Mutating a minibinder against a VapC family toxin

The target is a VapC family toxin of a type II toxin-antitoxin system from Bacteroidota.

Target sequence: MEQRYLIDTNVIIDNFGNKLTEKGKMLLYSVDVIISAVTKIELLGWMNATEMQLLPLYAFIDIATILPIDDAVIEKTITIRQTKKIALGDAIISATALVHNLTIISRNTSDFKNIDNLMVVNPYED

Starting binder: QYLTEREKKRRIEELLRRAKELNSKIRKQLIIFIAMGVQSSTAEEFERIIEEAEEFVEEFEEERRQ

Modelled complex:
Amino acid sequence: MEQRYLIDTNVIIDNFGNKLTEKGKMLLYSVDVIISAVTKIELLGWMNATEMQLLPLYAFIDIATILPIDDAVIEKTITIRQTKKIALGDAIISATALVHNLTIISRNTSDFKNIDNLMVVNPYED
Amino acid sequence: QYLTEREKKRRIEELLRRAKELNSKIRKQLIIFIAMGVQSSTAEEFERIIEEAEEFVEEFEEERRQ
């Protein structure tokens, strides 16, 4: 069964900064680009970004599947925040992954650790 | 002599235009190369990375034509 992933913002930024291991880069090359609407906002909501800095970001967004913050995601986000102390953005990303049965690719697995049924992979680890 | 910012932008725009004709996996990898070049700290690093990206896209354009 093919596993699909939701890619966290920091992983994308660090990949552009060439900070991932070779294993992490190979993982990102092999998977479809699926991101939350939160991730699009974080990538493009860059104050003072130059036109040249935005060009590859727009191209990256153009190849991505962007999952919306729809009613299902909203309700799941609410439930998560009622039971766990978690930043709003992380809660929305977690909810999106759960609603769509995706594994999160993130550096900060500890931020997601205590959320039931949530799968997270760290692309910086061997 | 290193390129001006306008010339760097034009070179990146051309790479992105050429990438649209390639399959999505190759296009993704090229976008990552371009993003790395944009984040480079020196003109020498920019030139190295973008030249590599140009060679990369040419390789797959040749394969596609065959």
């Amino acid at each position: 069964m093919e596993q699909r992933y939701l890619i966290d913002t920091n992983v994308i930024i660090d990949n552009f900064g060439n900070k991932l291991t070779e294993k992490g880069k190979m993982l990102l090359y092999s998977v479809d680009v699926i991101i939350s609407a939160v991730t699009k906002i974080e990538l493009l909501g860059w104050m003072n970004a130059t036109e040249m800095q935005l060009l590859p970001l727009y191209a990256f967004i153009d190849i991505a599947t962007i999952l919306p913050i729809d009613d299902a995601v909203i309700e799941k986000t609410i439930t998560i925040r009622q039971t766990k102390k978690i930043a709003l953005g992380d809660a929305i990303i977690s909810a999106t992954a759960l609603v769509h049965n995706l594994t999160i690719i993130s550096r900060n697995t500890s931020d997601f650790k205590n959320i039931d049924n949530l799968m997270v992979v760290n692309p910086y680890e061997d | 002599q290193y390129l001006t910012e306008r010339e760097k932008k034009r070179r990146i725009e051309e790479l992105l235009r050429r990438a649209k004709e390639l399959n999505s996996k190759i296009r993704k990898q090229l976008i990552i190369f371009i993003a790395m070049g944009v984040q480079s700290s020196t003109a020498e690093e920019f030139e190295r990375i973008i030249e590599e990206a140009e060679e990369f896209v040419e390789e797959f354009e040749e394969e596609r034509r065959q």

All structures and effects on binding described here are a model's predictions, not measurements.

The first mutant is Lys28Ser + Ala35Lys. Binder Lys28 hydrogen-bonds to the target backbone at Leu28, Tyr29 and Val31 and lies against Tyr29, Val33 and Ile63, while Ala35 rests on target Phe16 and Pro56. With these mutations, the binder likely ranks far below the starting design. No reliable binding mode emerges. Serine may cover too little surface, or lysine may fit poorly in alanine's nonpolar site.

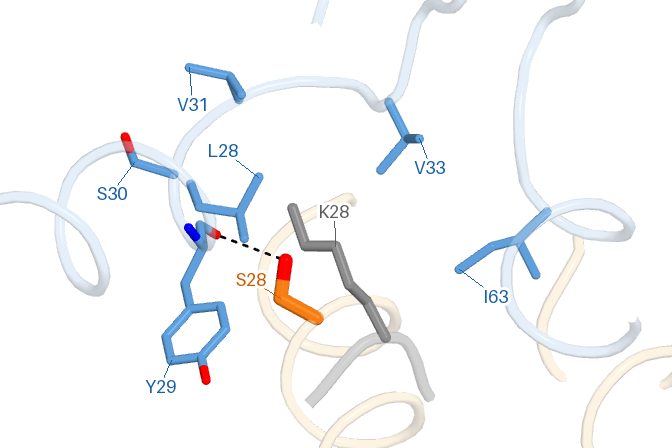
Lys28Ser beside target Tyr29, Val33 and Ile63, with the old side chain gray, the new one orange and target residues blue. Throughout, dashed lines are the polar contacts of just the one model drawn; some don't hold up in repeat predictions, and the text doesn't count them.

Lys25Ile + Lys28Trp + Gln29Phe + Ile31Trp replaces Lys28 again, two residues that graze target Tyr29, and an isoleucine seated on target Ala59, Phe60 and Ile63. The predicted interface is far less stable. The binder cannot be placed with confidence, perhaps because three new aromatic side chains overcrowd its second helix.

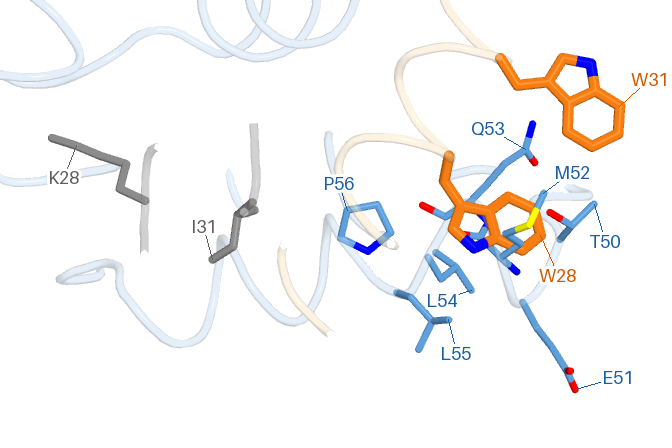
Lys28Trp + Ile31Trp overlaid on the parent pose, with target Thr50 through Pro56.

Lys9Trp + Gln29Met changes Gln29 and removes a lysine that touches target Leu55 and forms a salt bridge with Glu51. The binder's modelled hold is much weaker. With no dependable pose, the cause remains unclear, and the starting design stays the parent sequence.

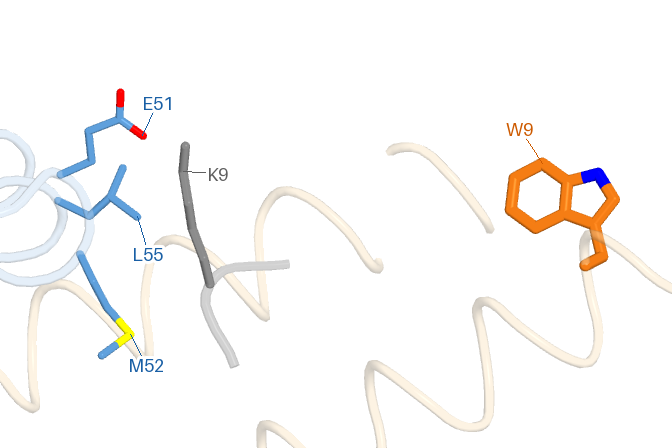
Lys9Trp overlaid on the parent pose, with target Glu51, Met52 and Leu55.

Lys28Leu + Ile34Val replaces the backbone-bonding lysine and an isoleucine that just reaches target Pro56. The mutant likely ranks above the parent sequence and replaces it. Binder Leu28 lies against target Tyr29, Phe60 and Ile63, Val34 settles on target Pro56, and Ile32 gains target Phe16. Nonpolar packing seems to compensate for the lost hydrogen bonds, though neither mutation can be credited alone.

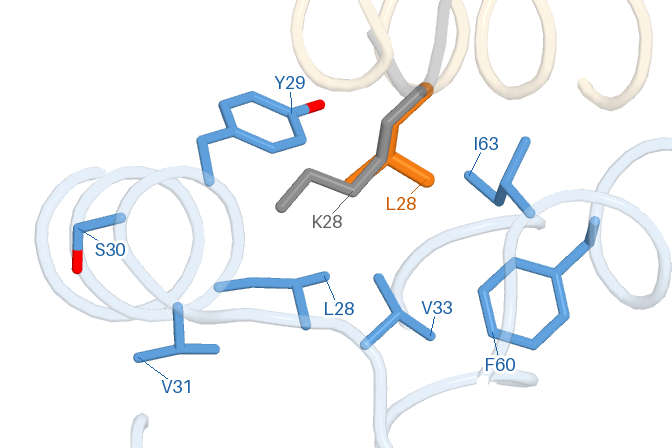
Lys28Leu among target Tyr29, Phe60 and Ile63.

Ile32Val + Val38Pro alters an isoleucine touching target Asn15, Phe16 and Tyr29 and a valine touching target Met52, Gln53 and Pro56. The interface is expected to be far less stable. No convincing complex forms in the model. Valine has less reach than isoleucine, and proline may distort the second helix.

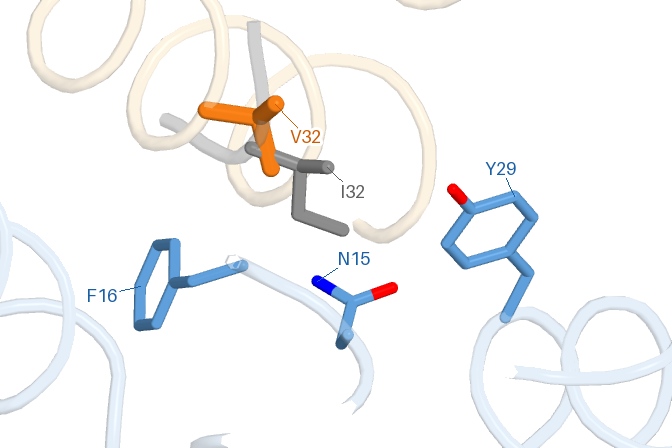
Ile32Val beside target Asn15, Phe16 and Tyr29.

Lys9Glu + Ser24Pro + Ile32Thr + Met36His changes Ile32, the lysine paired with target Glu51, a serine skimming target Ile63 and a methionine on target Asn18. The predicted hold is stronger, and all four mutations are kept. Thr32 hydrogen-bonds to target Asn15 and His36 to its backbone, and both touch target Phe16, whose backbone now bonds to binder Gln39. Glu9 meets target Met52, while Pro24 stays peripheral. The new polar network may outweigh the lost salt bridge.

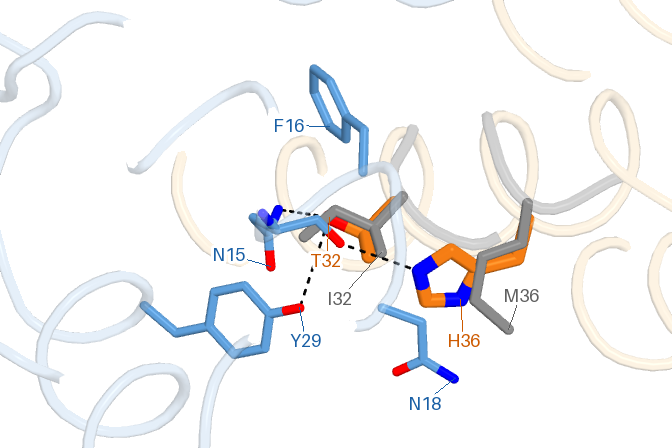
Ile32Thr + Met36His with target Asn15, Phe16 and Asn18.

Ile12Val + Glu13Met + Pro24Ala + Leu28Met changes two first-helix residues on target Leu55, the peripheral proline, and the leucine among target Leu28, Tyr29, Phe60 and Ile63. This binder likely ranks below the parent sequence. The replacements keep their packing partners, and Met28 reaches target Phe16 as binder Thr32 loses it. That exchange may be unfavorable, but no single cause stands out.

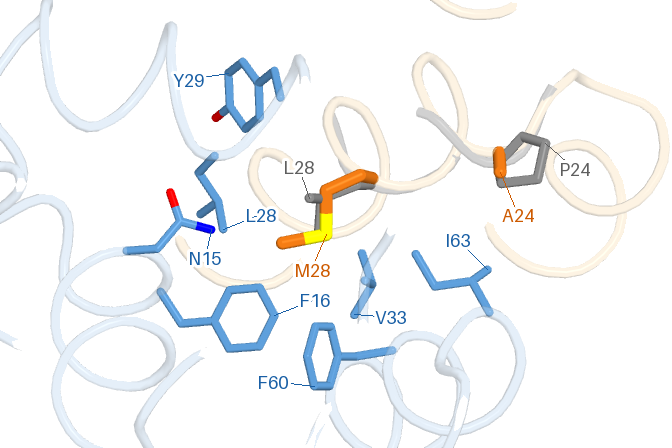
Leu28Met + Pro24Ala with target Phe16, Tyr29, Phe60 and Ile63.

Glu13Arg + Arg27Gln replaces a glutamate close to the like-charged target Glu51 and an arginine that pairs with target Asp62 and touches Ile63. The computed interface is more stable, making this the parent sequence. Arg13 forms a salt bridge with target Glu51, while Gln27 keeps only target Ile63. Turning repulsion into attraction plausibly helps, although binder Glu9 now approaches the same acid.

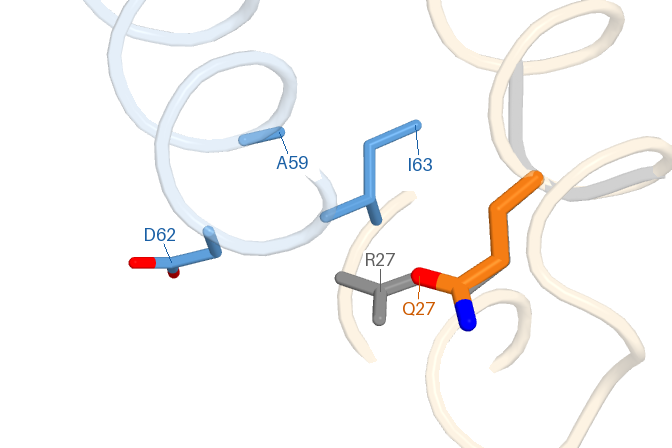
Arg27Gln near target Ala59, Asp62 and Ile63.

Glu9Ala + Gln27Pro removes that glutamate, which leans on target Met52, and the glutamine on target Ile63. The hold is predicted to weaken. Ala9 scarcely reaches the target, Pro27 makes no lasting contact, and binder Lys25 loses target Ser30, Val31 and Asp32. Proline within the helix may cost more than any relief of repulsion gains.

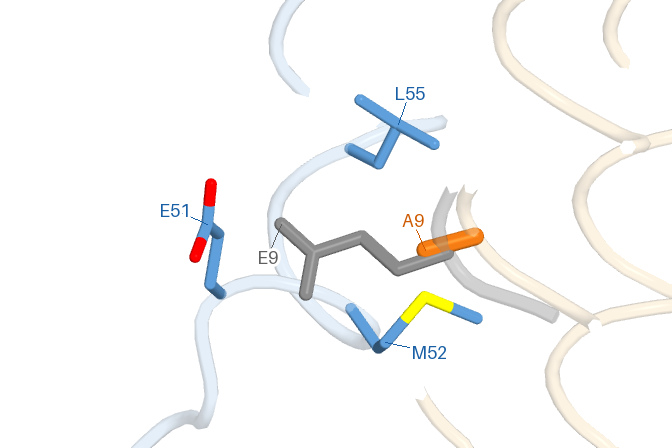
Glu9Ala near target Glu51, Met52 and Leu55.

Lys25Gln + Val34Ile changes a lysine that touches target Ser30 and Val31 and pairs with Asp32, plus the valine on target Pro56. The mutant likely ranks alongside the parent sequence, which is retained. Gln25 hydrogen-bonds to target Asp32 and the Val31 backbone, and Ile34 keeps target Pro56, apparently an even trade.

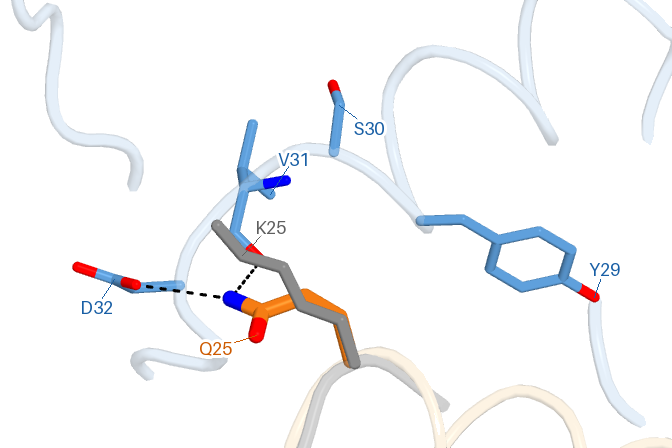
Lys25Gln beside target Ser30, Val31 and Asp32.

Glu9Arg + Pro24Asn + Gln27Arg + Gln29Glu alters the acid near target Glu51, two residues by target Ile63 and a glutamine on target Tyr29. The modelled interface is far less stable. Arg9 and Arg27 pair with target Glu51 and Asp62, respectively, but binder Lys25, Thr32 and Val34 lose contacts with target Asp32, Phe16 and Pro56. New salt bridges seem unable to offset these losses.

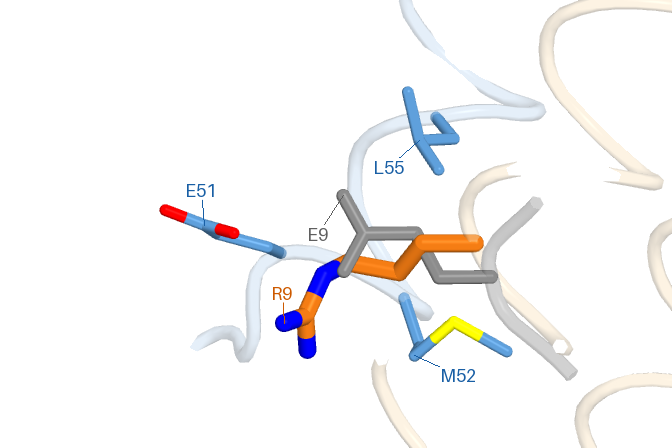
Glu9Arg with target Glu51, Met52 and Leu55.

Val38Ile + Phe60Gln changes a valine now touching only target Met52 and Gln53, and a third-helix residue with no persistent target contact. The predicted hold is stronger, and both mutations are carried forward. Ile38 adds target Pro56, while binder Ile12 regains target Met52 and some packing elsewhere lapses. The extra methyl group may improve the fit, though Gln60 could act indirectly.

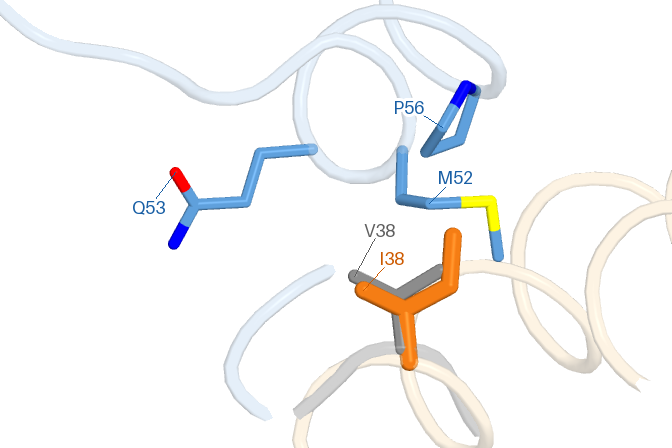
Val38Ile against target Met52, Gln53 and Pro56.

Gln27Tyr + His36Thr replaces the glutamine on target Ile63 and a histidine that touches target Phe16 and bonds to the backbone at Asn15 and Asn18. The binder likely ranks far below the parent sequence. Tyr27 keeps the glutamine's contact, but Thr36 only brushes target Asn18, suggesting that it is too short to do histidine's job.

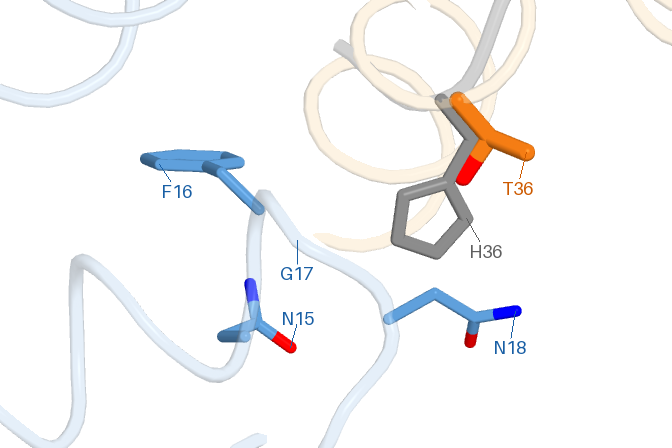
His36Thr beside target Asn15 through Asn18.

Tyr2His + Lys25Gln changes a loop residue outside the interface and the lysine now bonded to the backbone of target Ser30. The interface is expected to be about as stable as before, and neither mutation is kept. His2 stays unengaged, and Gln25 bonds to the backbone of target Val31, probably an equivalent interaction.

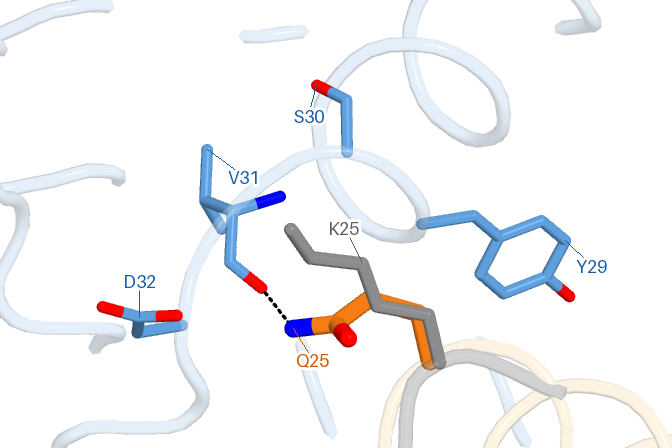
Lys25Gln with target Tyr29 through Asp32.

Ile31Thr + Val34Leu alters an isoleucine amid target Phe16, Pro56, Ala59 and Phe60, and the valine on that same proline. The computed hold is much weaker. Thr31 loses target Phe60, and Leu34 makes no consistent contact. Threonine is probably too small and polar here, and leucine's different branching may fit poorly.

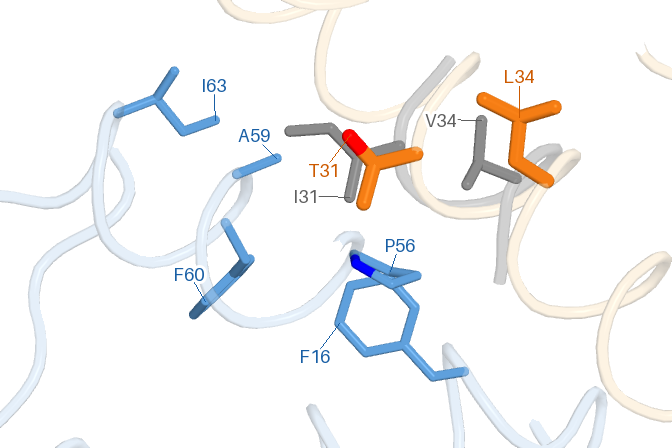
Ile31Thr + Val34Leu with target Phe16, Pro56, Ala59 and Phe60.

Arg13Leu + Gln29Met + Ala35Phe + Ile38Phe changes residues on target Leu55 and Tyr29 and two that flank target Pro56. The mutant likely ranks far below the parent sequence. Phe35 keeps alanine's partners, but Phe38 retains only target Met52, Leu13 hardly reaches target Leu55, and binder Thr32 loses target Phe16. The rings may be too bulky for the helix to seat closely.

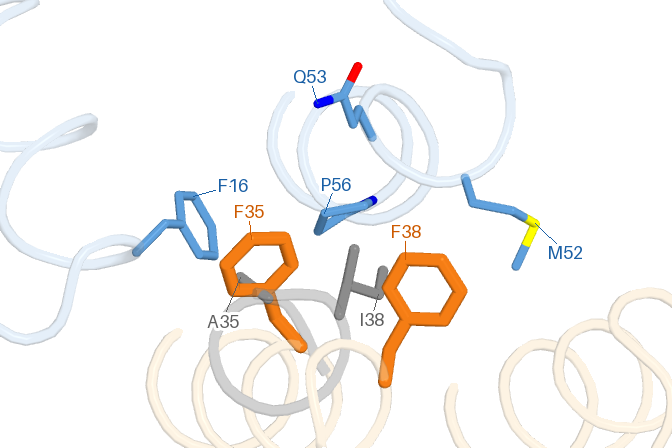
Ala35Phe + Ile38Phe with target Phe16, Met52, Gln53 and Pro56.

Lys25Gln + Glu55Arg changes the lysine on target Ser30 and Val31 and a third-helix glutamate outside the interface. The predicted hold is essentially unchanged, and the parent sequence stands. Gln25 touches target Tyr29 and bonds to the Val31 backbone, while Arg55 finds no regular partner. Position 25 again appears to accept either polar side chain.

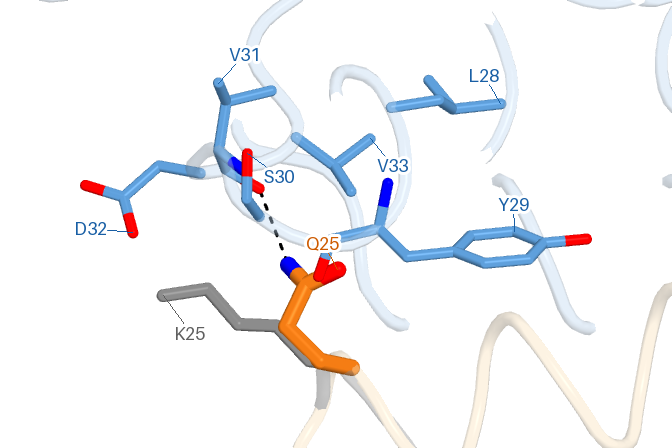
Lys25Gln alongside target Leu28 through Val33.

The best design is the one reached with Val38Ile + Phe60Gln. It has a confidently modelled interface and is predicted to bind far better than the start. In all, it carries Lys9Glu + Glu13Arg + Ser24Pro + Arg27Gln + Lys28Leu + Ile32Thr + Ile34Val + Met36His + Val38Ile + Phe60Gln.

Final binder: QYLTEREKERRIRELLRRAKELNPKIQLQLITFVAHGIQSSTAEEFERIIEEAEEFVEEQEEERRQ

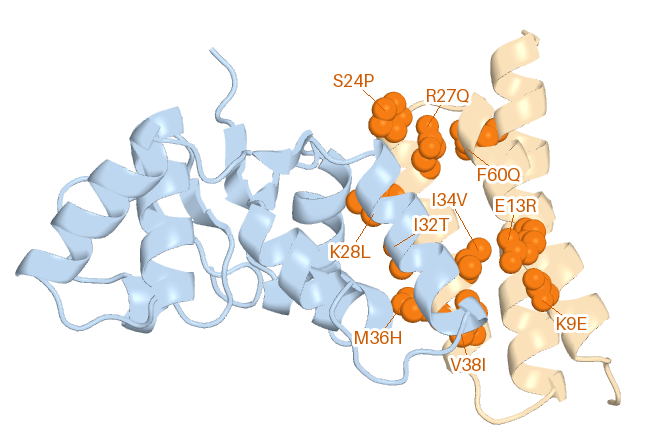
The final complex, with the target pale blue, the binder pale orange and side chains that differ from the start as orange spheres.

The predictions favor a binder whose second helix lays modest aliphatic side chains across target Phe16, Tyr29, Pro56, Phe60 and Ile63. These are leucine at binder position 28, isoleucine at 31 and 38, valine or isoleucine at 34, and alanine at 35. Beside them, binder Thr32, His36 and Gln39 supply hydrogen bonds to the target stretch from Asn15 to Asn18, and position 25 takes lysine or glutamine. On the first helix, Ile12, Arg13 and Leu16 cover target Met52 and Leu55.

Because mutations come in groups, the warnings are inferences. The predictions disfavor aromatic bulk at binder positions 28, 31, 35 and 38, lysine at 35, proline at 27 or 38, threonine at 31 or 36, and salt bridges gained at the expense of packing against target Phe16 and Pro56.